# Mutating a nanobody against a YlbF family regulator

Target, a bacterial YlbF family regulator: MDIIKMAREMGKEIQKSEIYANLNAAKKNNDEDEQLQDLIGQFNLKRIAINNQINDNQKHDEDEMRKLDSELKEIYNKILTNENMAAYNDAKNAMDDLMNQVSTILMHSVNGADPETCPSKQESGCSGSCSSCSGCH

Starting nanobody, numbered sequentially along the chain: QVQLQESGGGLVQSGGSLRLSCAASRNSPPLVSMGWYRQAPGNQRELVASILINDSTKYVDSVKGRFTISRDIAENTVYLQMNSLNPEDTAVYYCKGTDGIFYDSKDYWGKGTQVTVSS

Predicted complex (target, then binder):
Amino acid sequence: MDIIKMAREMGKEIQKSEIYANLNAAKKNNDEDEQLQDLIGQFNLKRIAINNQINDNQKHDEDEMRKLDSELKEIYNKILTNENMAAYNDAKNAMDDLMNQVSTILMHSVNGADPETCPSKQESGCSGSCSSCSGCH
Amino acid sequence: QVQLQESGGGLVQSGGSLRLSCAASRNSPPLVSMGWYRQAPGNQRELVASILINDSTKYVDSVKGRFTISRDIAENTVYLQMNSLNPEDTAVYYCKGTDGIFYDSKDYWGKGTQVTVSS
């Protein structure tokens, strides 16, 4: 079977997966969350205000810089704890984990390991050197 | 658009210290995440430390207690204080910055700075 054809078939299977459906639903929920989108807008405006402060008069108003910095961090934390953002991050991590597993199997295969038995997850401490990891005999 | 400039690398004896700096372009808004990666010859690039705009930090286990990441929002600069260096810390250290907080974010990389720890 042609390798490129197999990759296209894998793409089709990914699109049928619950992981893919969950990620797309989470994107839609984020896009439709007016509070979240308002917070993202506020975050970006605050970043611009900080940038203007740096460019216009660096360090002449340290109290204003500390205020802007504190407000930026507070908005960022509200975005991170928004339920729809949290669900998106979880769905994205699940998709990233799937793609990392596929890539790890492919990496070991290119390096001569048995695709049936090699690990699908990178082990801590191996950093791309496989001689001591005992995965994929 | 965003350019990252590392500095502070060099040669140091085992047990010594170095402080790396990475400045982002003056016209760049504060980046959502900044961090340091390193790559020794023959190895993959690995995360060393990262800091989010809310000051949350992460470290690879091998540097915990020895390295400290910090940032200065006004200078748009991230620092890595490296103490108790050993020869296994020898690598090219790369600054990474990430702009954006949603799926349209962009990553930026510096050119790297060499750190060499002699025994």

All structures and binding effects described here were computed, not measured.

## Tyr103 to Pro

In the first mutant, the binder's Tyr103 was changed to Pro. This CDR3 tyrosine had packed against the target's Lys27 and Tyr88 and hydrogen-bonded to its Asp31.

Predicted binding was essentially unchanged, so the starting design remained the running best. Proline kept Tyr88 and reached target Lys92, while the backbone of binder Arg26 gained a hydrogen bond to target Asn55. These gains may have offset the lost contacts.

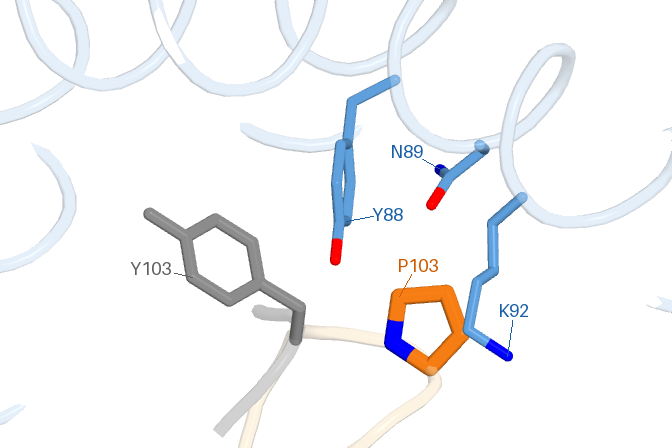
Tyr103 to Pro, with the old binder overlaid on the new pose, the old side chain gray, the new one orange and target Tyr88, Asn89 and Lys92 blue. Dashes in these pictures mark polar contacts in a single prediction; the text goes by what most predictions agree on, which may be fewer bonds.

## Pro30 to Arg and Ile53 to Arg

The binder's Pro30, in CDR1, had rested on target Arg47 and Ile50, with a backbone hydrogen bond to Arg47. Its Ile53, in CDR2, had sat against target Phe43, Leu72 and Tyr76. Both became arginine.

Predicted affinity decreased sharply, and the mutant was dropped. It could not be placed reliably on the target. Long, charged side chains probably suited these largely hydrophobic sites poorly, especially near the positive Arg47, but either mutation could have been responsible.

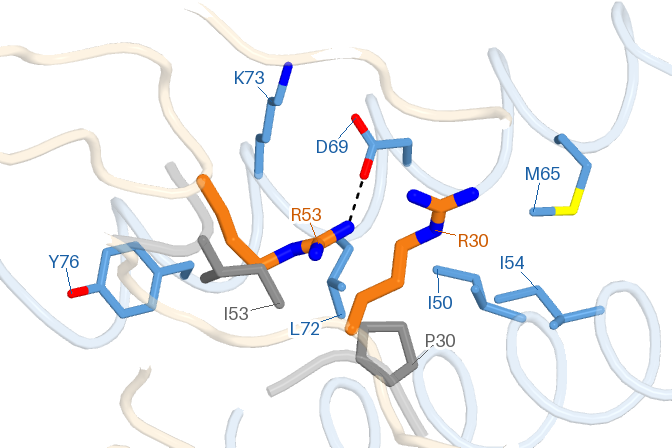
Pro30 to Arg and Ile53 to Arg, with target Ile50, Ile54, Leu72, Lys73 and Tyr76 among the residues drawn.

## Pro29 to Leu and Asp55 to Ser

Before this pair of mutations, binder Pro29 in CDR1 lay against target Arg47, and binder Asp55 in CDR2 formed a salt bridge with target Lys73.

The mutant scored about level with the running best and was not kept. Leucine spread across target Arg47, Ile48 and Asn51, and serine hydrogen-bonded to Lys73. The pose shifted, and binder Asn27 lost its backbone hydrogen bond to Asn51. Broader packing may have made up for weaker polar interactions.

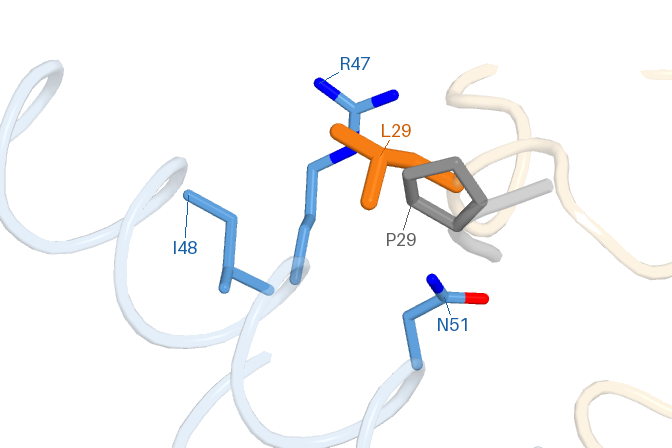
Pro29 to Leu beside target Arg47, Ile48 and Asn51.

## Tyr103 to Met

Methionine replaced binder Tyr103, removing the ring that lay on target Lys27 and Tyr88 and the hydroxyl available to target Asp31.

The predicted effect was neutral, and tyrosine stayed. In a shifted pose, methionine packed against target Lys27, Asn30 and Tyr88 without the Asp31 hydrogen bond. A flexible, nonpolar chain apparently covered this surface about as well as a ring.

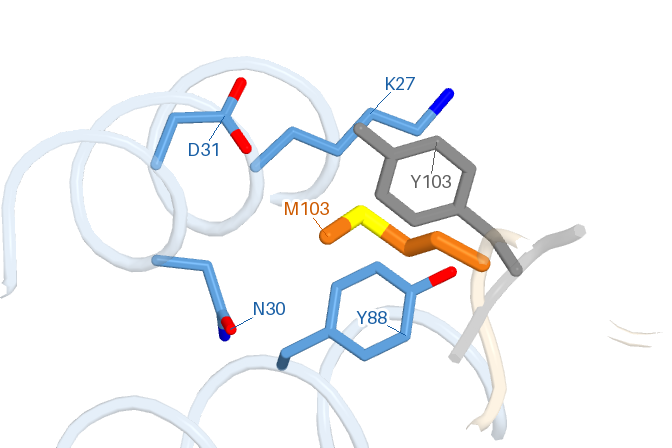
Tyr103 to Met among target Lys27, Asn30, Asp31 and Tyr88.

## Asp55 to Glu and Tyr103 to Phe

These mutations lengthened binder Asp55, the partner of target Lys73, and took the hydroxyl off binder Tyr103, the partner of target Asp31.

Predicted affinity hardly moved, and neither was adopted. Glutamate kept the salt bridge and packed against Lys73, but also approached the like-charged target Asp69, which may have cancelled any benefit. Phenylalanine still lay on target Lys27 and Tyr88 and made a backbone hydrogen bond with Tyr88. The bond to Asp31 again looked dispensable.

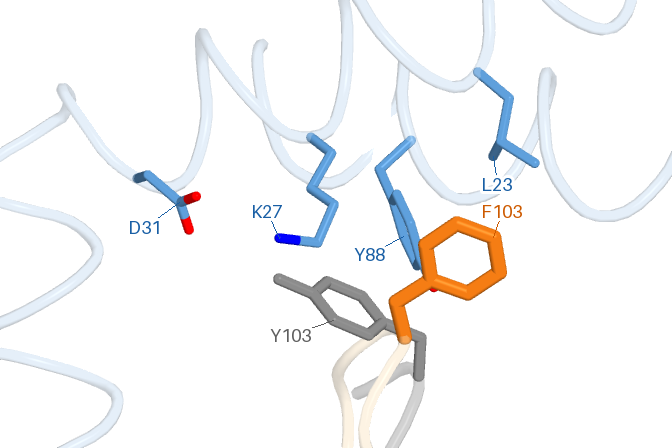
Tyr103 to Phe with target Leu23, Lys27, Asp31 and Tyr88.

## Phe102 to Gly

The binder's Phe102, in CDR3, had packed against target Asn30 and Met85. Mutation to glycine removed its side chain entirely.

Predicted binding was improved, and this mutant became the running best. Glycine only grazed target Met85 and Tyr88, but the neighboring binder Tyr103 now packed against target Asp31 too. Less bulk or a more flexible backbone may have let the loop settle better. A side chain can touch the target without being the best choice for its position.

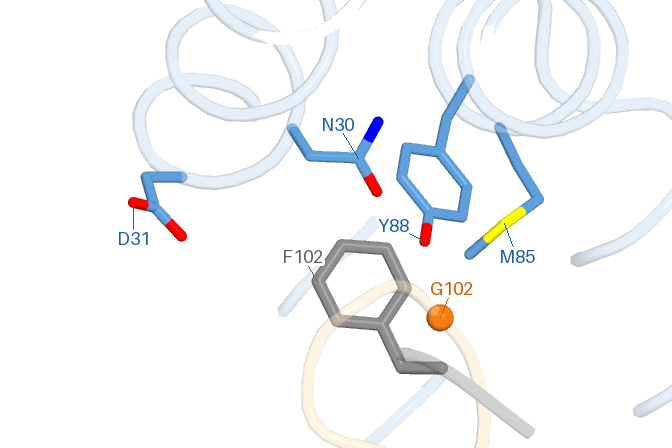
Phe102 to Gly near target Asn30, Asp31, Met85 and Tyr88.

## Tyr103 to Trp

With Gly102 in place, binder Tyr103 was mutated to Trp. The tyrosine had been packing against target Lys27, Asp31 and Tyr88 and hydrogen-bonding to Asp31.

The mutant scored above the running best and replaced it. Tryptophan made the same set of contacts, with its ring NH able to serve as the hydrogen-bond donor. Its larger surface may have covered the site more fully, although the contacts alone did not explain the gain.

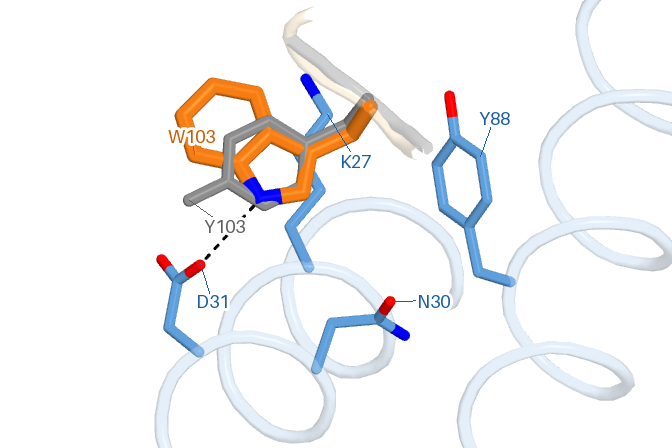
Tyr103 to Trp against target Lys27, Asn30, Asp31 and Tyr88.

## Asp99 to Glu and Gly100 to Tyr

Both CDR3 positions faced target Arg47. Binder Asp99 had formed a salt bridge with it, and Gly100 had only brushed it.

The predicted effect was negative, so both mutations were discarded. Glu99 made a backbone hydrogen bond with Arg47 in place of the salt bridge, and Tyr100 made only glancing contact with target Asn44 and Arg47. The ring may have disturbed the loop and its charge pairing, though this mutant could not separate the two mutations.

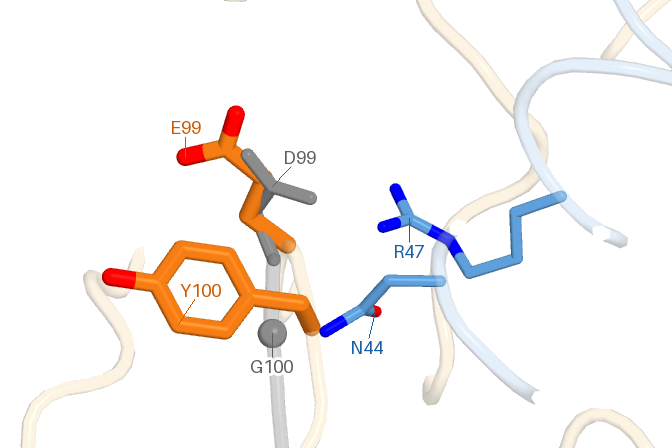
Asp99 to Glu and Gly100 to Tyr beside target Asn44 and Arg47.

## Ser28 to Thr and Trp103 to Pro

Binder Ser28, in CDR1, had made marginal contact with target Asn51. Binder Trp103 had covered target Lys27, Asp31 and Tyr88 and hydrogen-bonded to Asp31.

Predicted affinity increased, making this the running best. Threonine still only skimmed Asn51, while proline packed against target Lys27, Asn30 and Tyr88. Elsewhere, binder Asn27 gained a hydrogen bond to target Asn55, binder Pro29 packed against Asn51, and framework Arg45 made a backbone hydrogen bond with target Gln122.

These scattered gains suggested a better overall fit. Proline at 103 had been neutral beside Phe102, so it may have worked differently beside glycine, or Thr28 may have helped. Neither could take the credit alone.

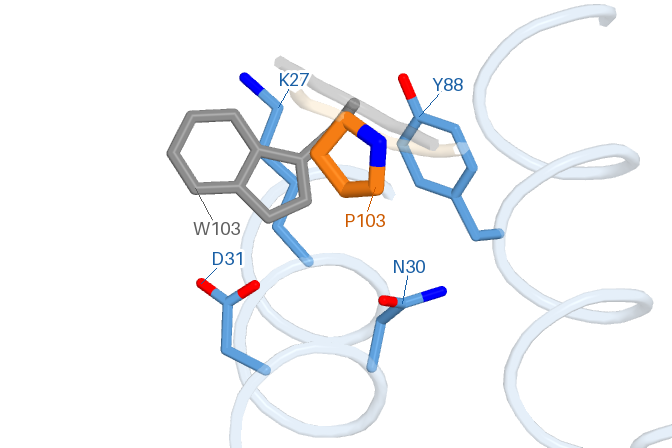
Trp103 to Pro among target Lys27, Asn30, Asp31 and Tyr88.

## Lys106 to Glu

This mutation reversed the charge of binder Lys106, a CDR3 residue with no persistent target contact.

Predicted binding was unchanged to any meaningful degree, and lysine was retained. Glutamate found no partner either, so the position was probably too far from the target for its charge to matter.

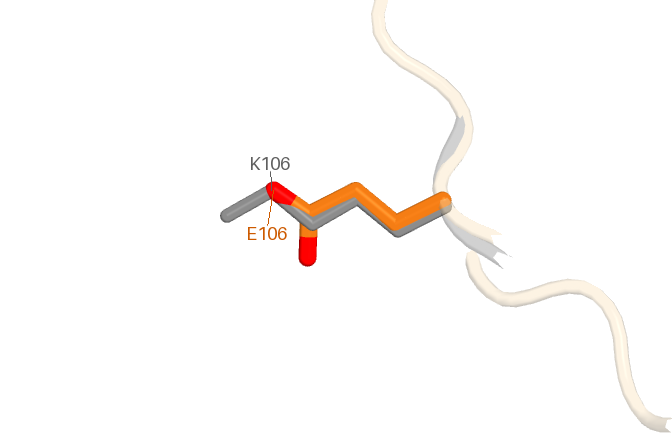
Lys106 to Glu, with no target residue close enough to draw.

## Met34 to Arg and Ser105 to Ala

Neither binder Met34 in CDR1 nor Ser105 in CDR3 had touched the target consistently before being mutated.

The pair scored about the same as the running best and was set aside. Both new residues also stayed off the interface. Binder Arg71 gained a salt bridge with target Asp69, and binder Ile73 packed against that same aspartate, but these added contacts brought no evident predicted benefit.

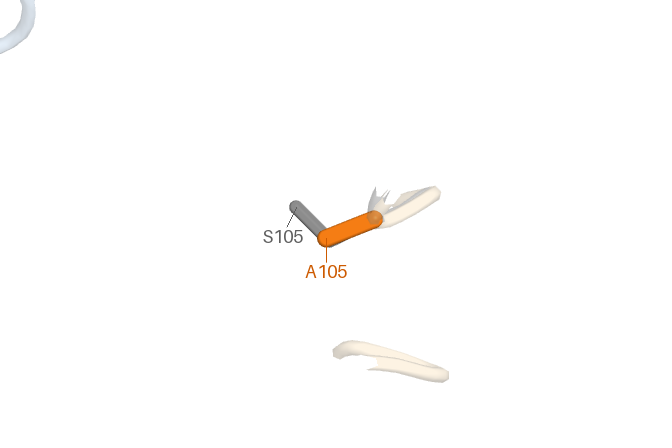
Ser105 to Ala, with no target residue within drawing range.

## Leu52 to Ile

Binder Leu52, in CDR2, had just reached target Tyr76. Isoleucine kept its size but moved the branch closer to the backbone.

There was no appreciable change in predicted affinity, and leucine stayed. Isoleucine did pack against Tyr76, but binder Val32, Ile53, Asn54 and Ile101 already surrounded that residue, perhaps leaving little to gain.

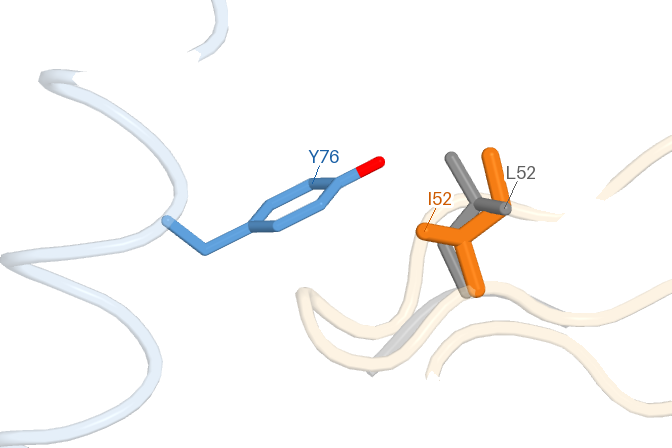
Leu52 to Ile next to target Tyr76.

## Gly100 to His and Pro103 to Arg

Binder Gly100 had lightly touched target Arg47, while binder Pro103 had nestled against target Lys27, Asn30 and Tyr88. Both received larger, polar side chains.

Predicted binding was reduced, and the running best stood. Histidine only grazed target Asn44 and Arg47. Arginine packed against Lys27, Asp31 and Tyr88 and formed a salt bridge with Asp31, but brought its positive charge close to Lys27. That repulsion, the loss of proline's rigidity or the added bulk at 100 could each have contributed.

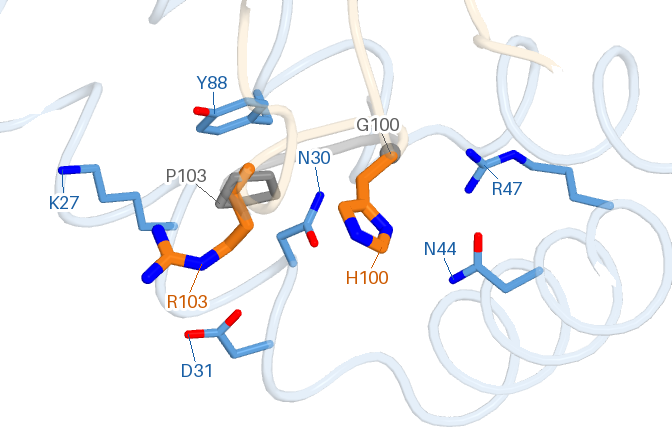
Gly100 to His and Pro103 to Arg with target Lys27, Asn30, Asp31, Asn44, Arg47 and Tyr88.

## Leu52 to Val

Binder Leu52, at the fringe of target Tyr76, was shortened to valine.

The predicted effect was negligible, and the mutation was not carried forward. Like isoleucine, valine packed against Tyr76. The position seemed to accept any of these three aliphatic residues.

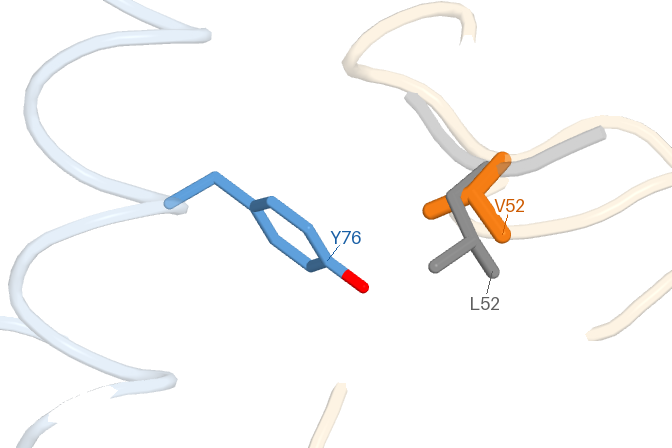
Leu52 to Val next to target Tyr76.

## Thr28 to Gln

Glutamine put a longer polar chain in place of binder Thr28, which had made only slight contact with target Asn51.

This mutant scored on a par with the running best, which kept threonine. Glutamine brushed target Arg47 as well as Asn51 but engaged neither firmly, consistent with a position at the edge of the interface.

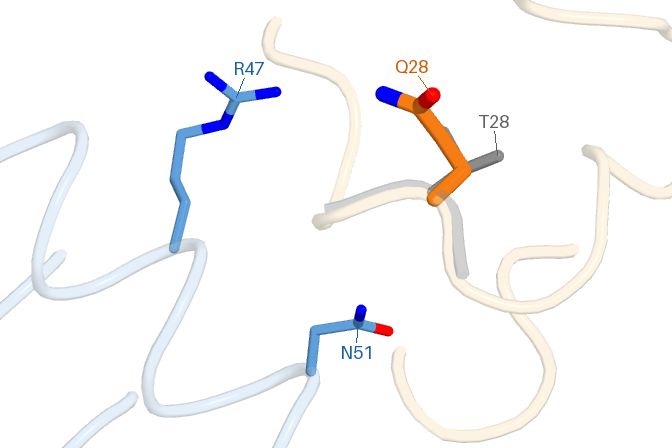
Thr28 to Gln near target Arg47 and Asn51.

## Asp99 to Glu

Binder Asp99, the salt-bridge partner of target Arg47, was mutated to Glu, this time with Gly100 left in place.

Predicted binding was effectively unchanged, and aspartate stayed. Glutamate preserved the salt bridge, and binder Pro29 gained a backbone hydrogen bond to Arg47. Either acid therefore seemed acceptable. This pointed toward Tyr100 as the cause of the earlier decrease, although positions 28 and 103 had changed since then.

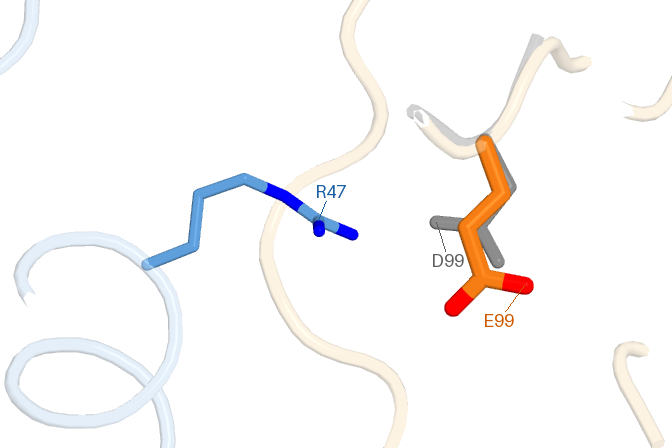
Asp99 to Glu facing target Arg47.

## The final design and what the target favors

The best design overall carried Ser28 to Thr, Phe102 to Gly and Tyr103 to Pro. Its predicted binding was greatly improved over the start, and its interface was modelled with confidence.

Final nanobody: QVQLQESGGGLVQSGGSLRLSCAASRNTPPLVSMGWYRQAPGNQRELVASILINDSTKYVDSVKGRFTISRDIAENTVYLQMNSLNPEDTAVYYCKGTDGIGPDSKDYWGKGTQVTVSS

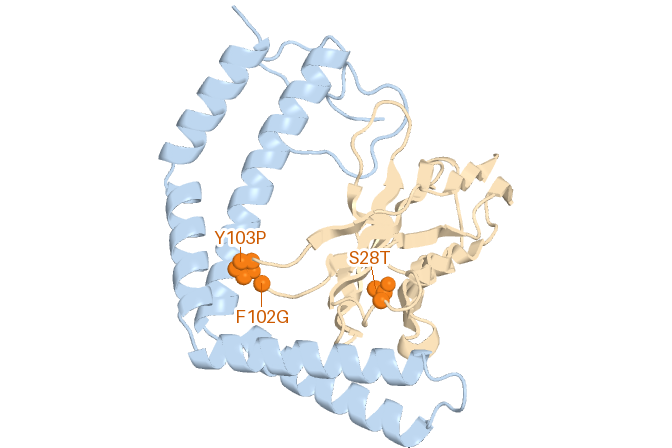
The final complex, with the target pale blue, the binder pale orange and side chains that differ from the start as orange spheres.

The predictions favored a hydrophobic center, with binder Val32, Ile53 and Ile101 gathered on target Phe43 and Tyr76, and Pro30 on target Arg47 and Ile50. Around it, an acid at binder 99 paired with Arg47, and binder Asp55 paired with target Lys73, where serine or glutamate also appeared tolerable. Binder Asn27 hydrogen-bonded to target Asn51 and Asn55, and binder Asn54 to target Asn77. Framework Gln44, Arg45 and Glu46 added contacts around target Thr104, Gln122 and Ser124. Several of these positions, including Val32 and Ile101, were never mutated, so their importance was inferred from structure alone.

In CDR3, the predictions preferred glycine to phenylalanine at 102, with an uncharged residue at 103 packing on target Lys27 and Tyr88. Tryptophan served well there, and proline did best in combination with Thr28. The mutations tried at binder 34, 52, 105 and 106 made little difference.

The predictions argued most strongly against placing arginines at binder 30 and 53 together. They also suggested keeping Gly100 small and avoiding a positive charge at 103, although those warnings came only from double mutants.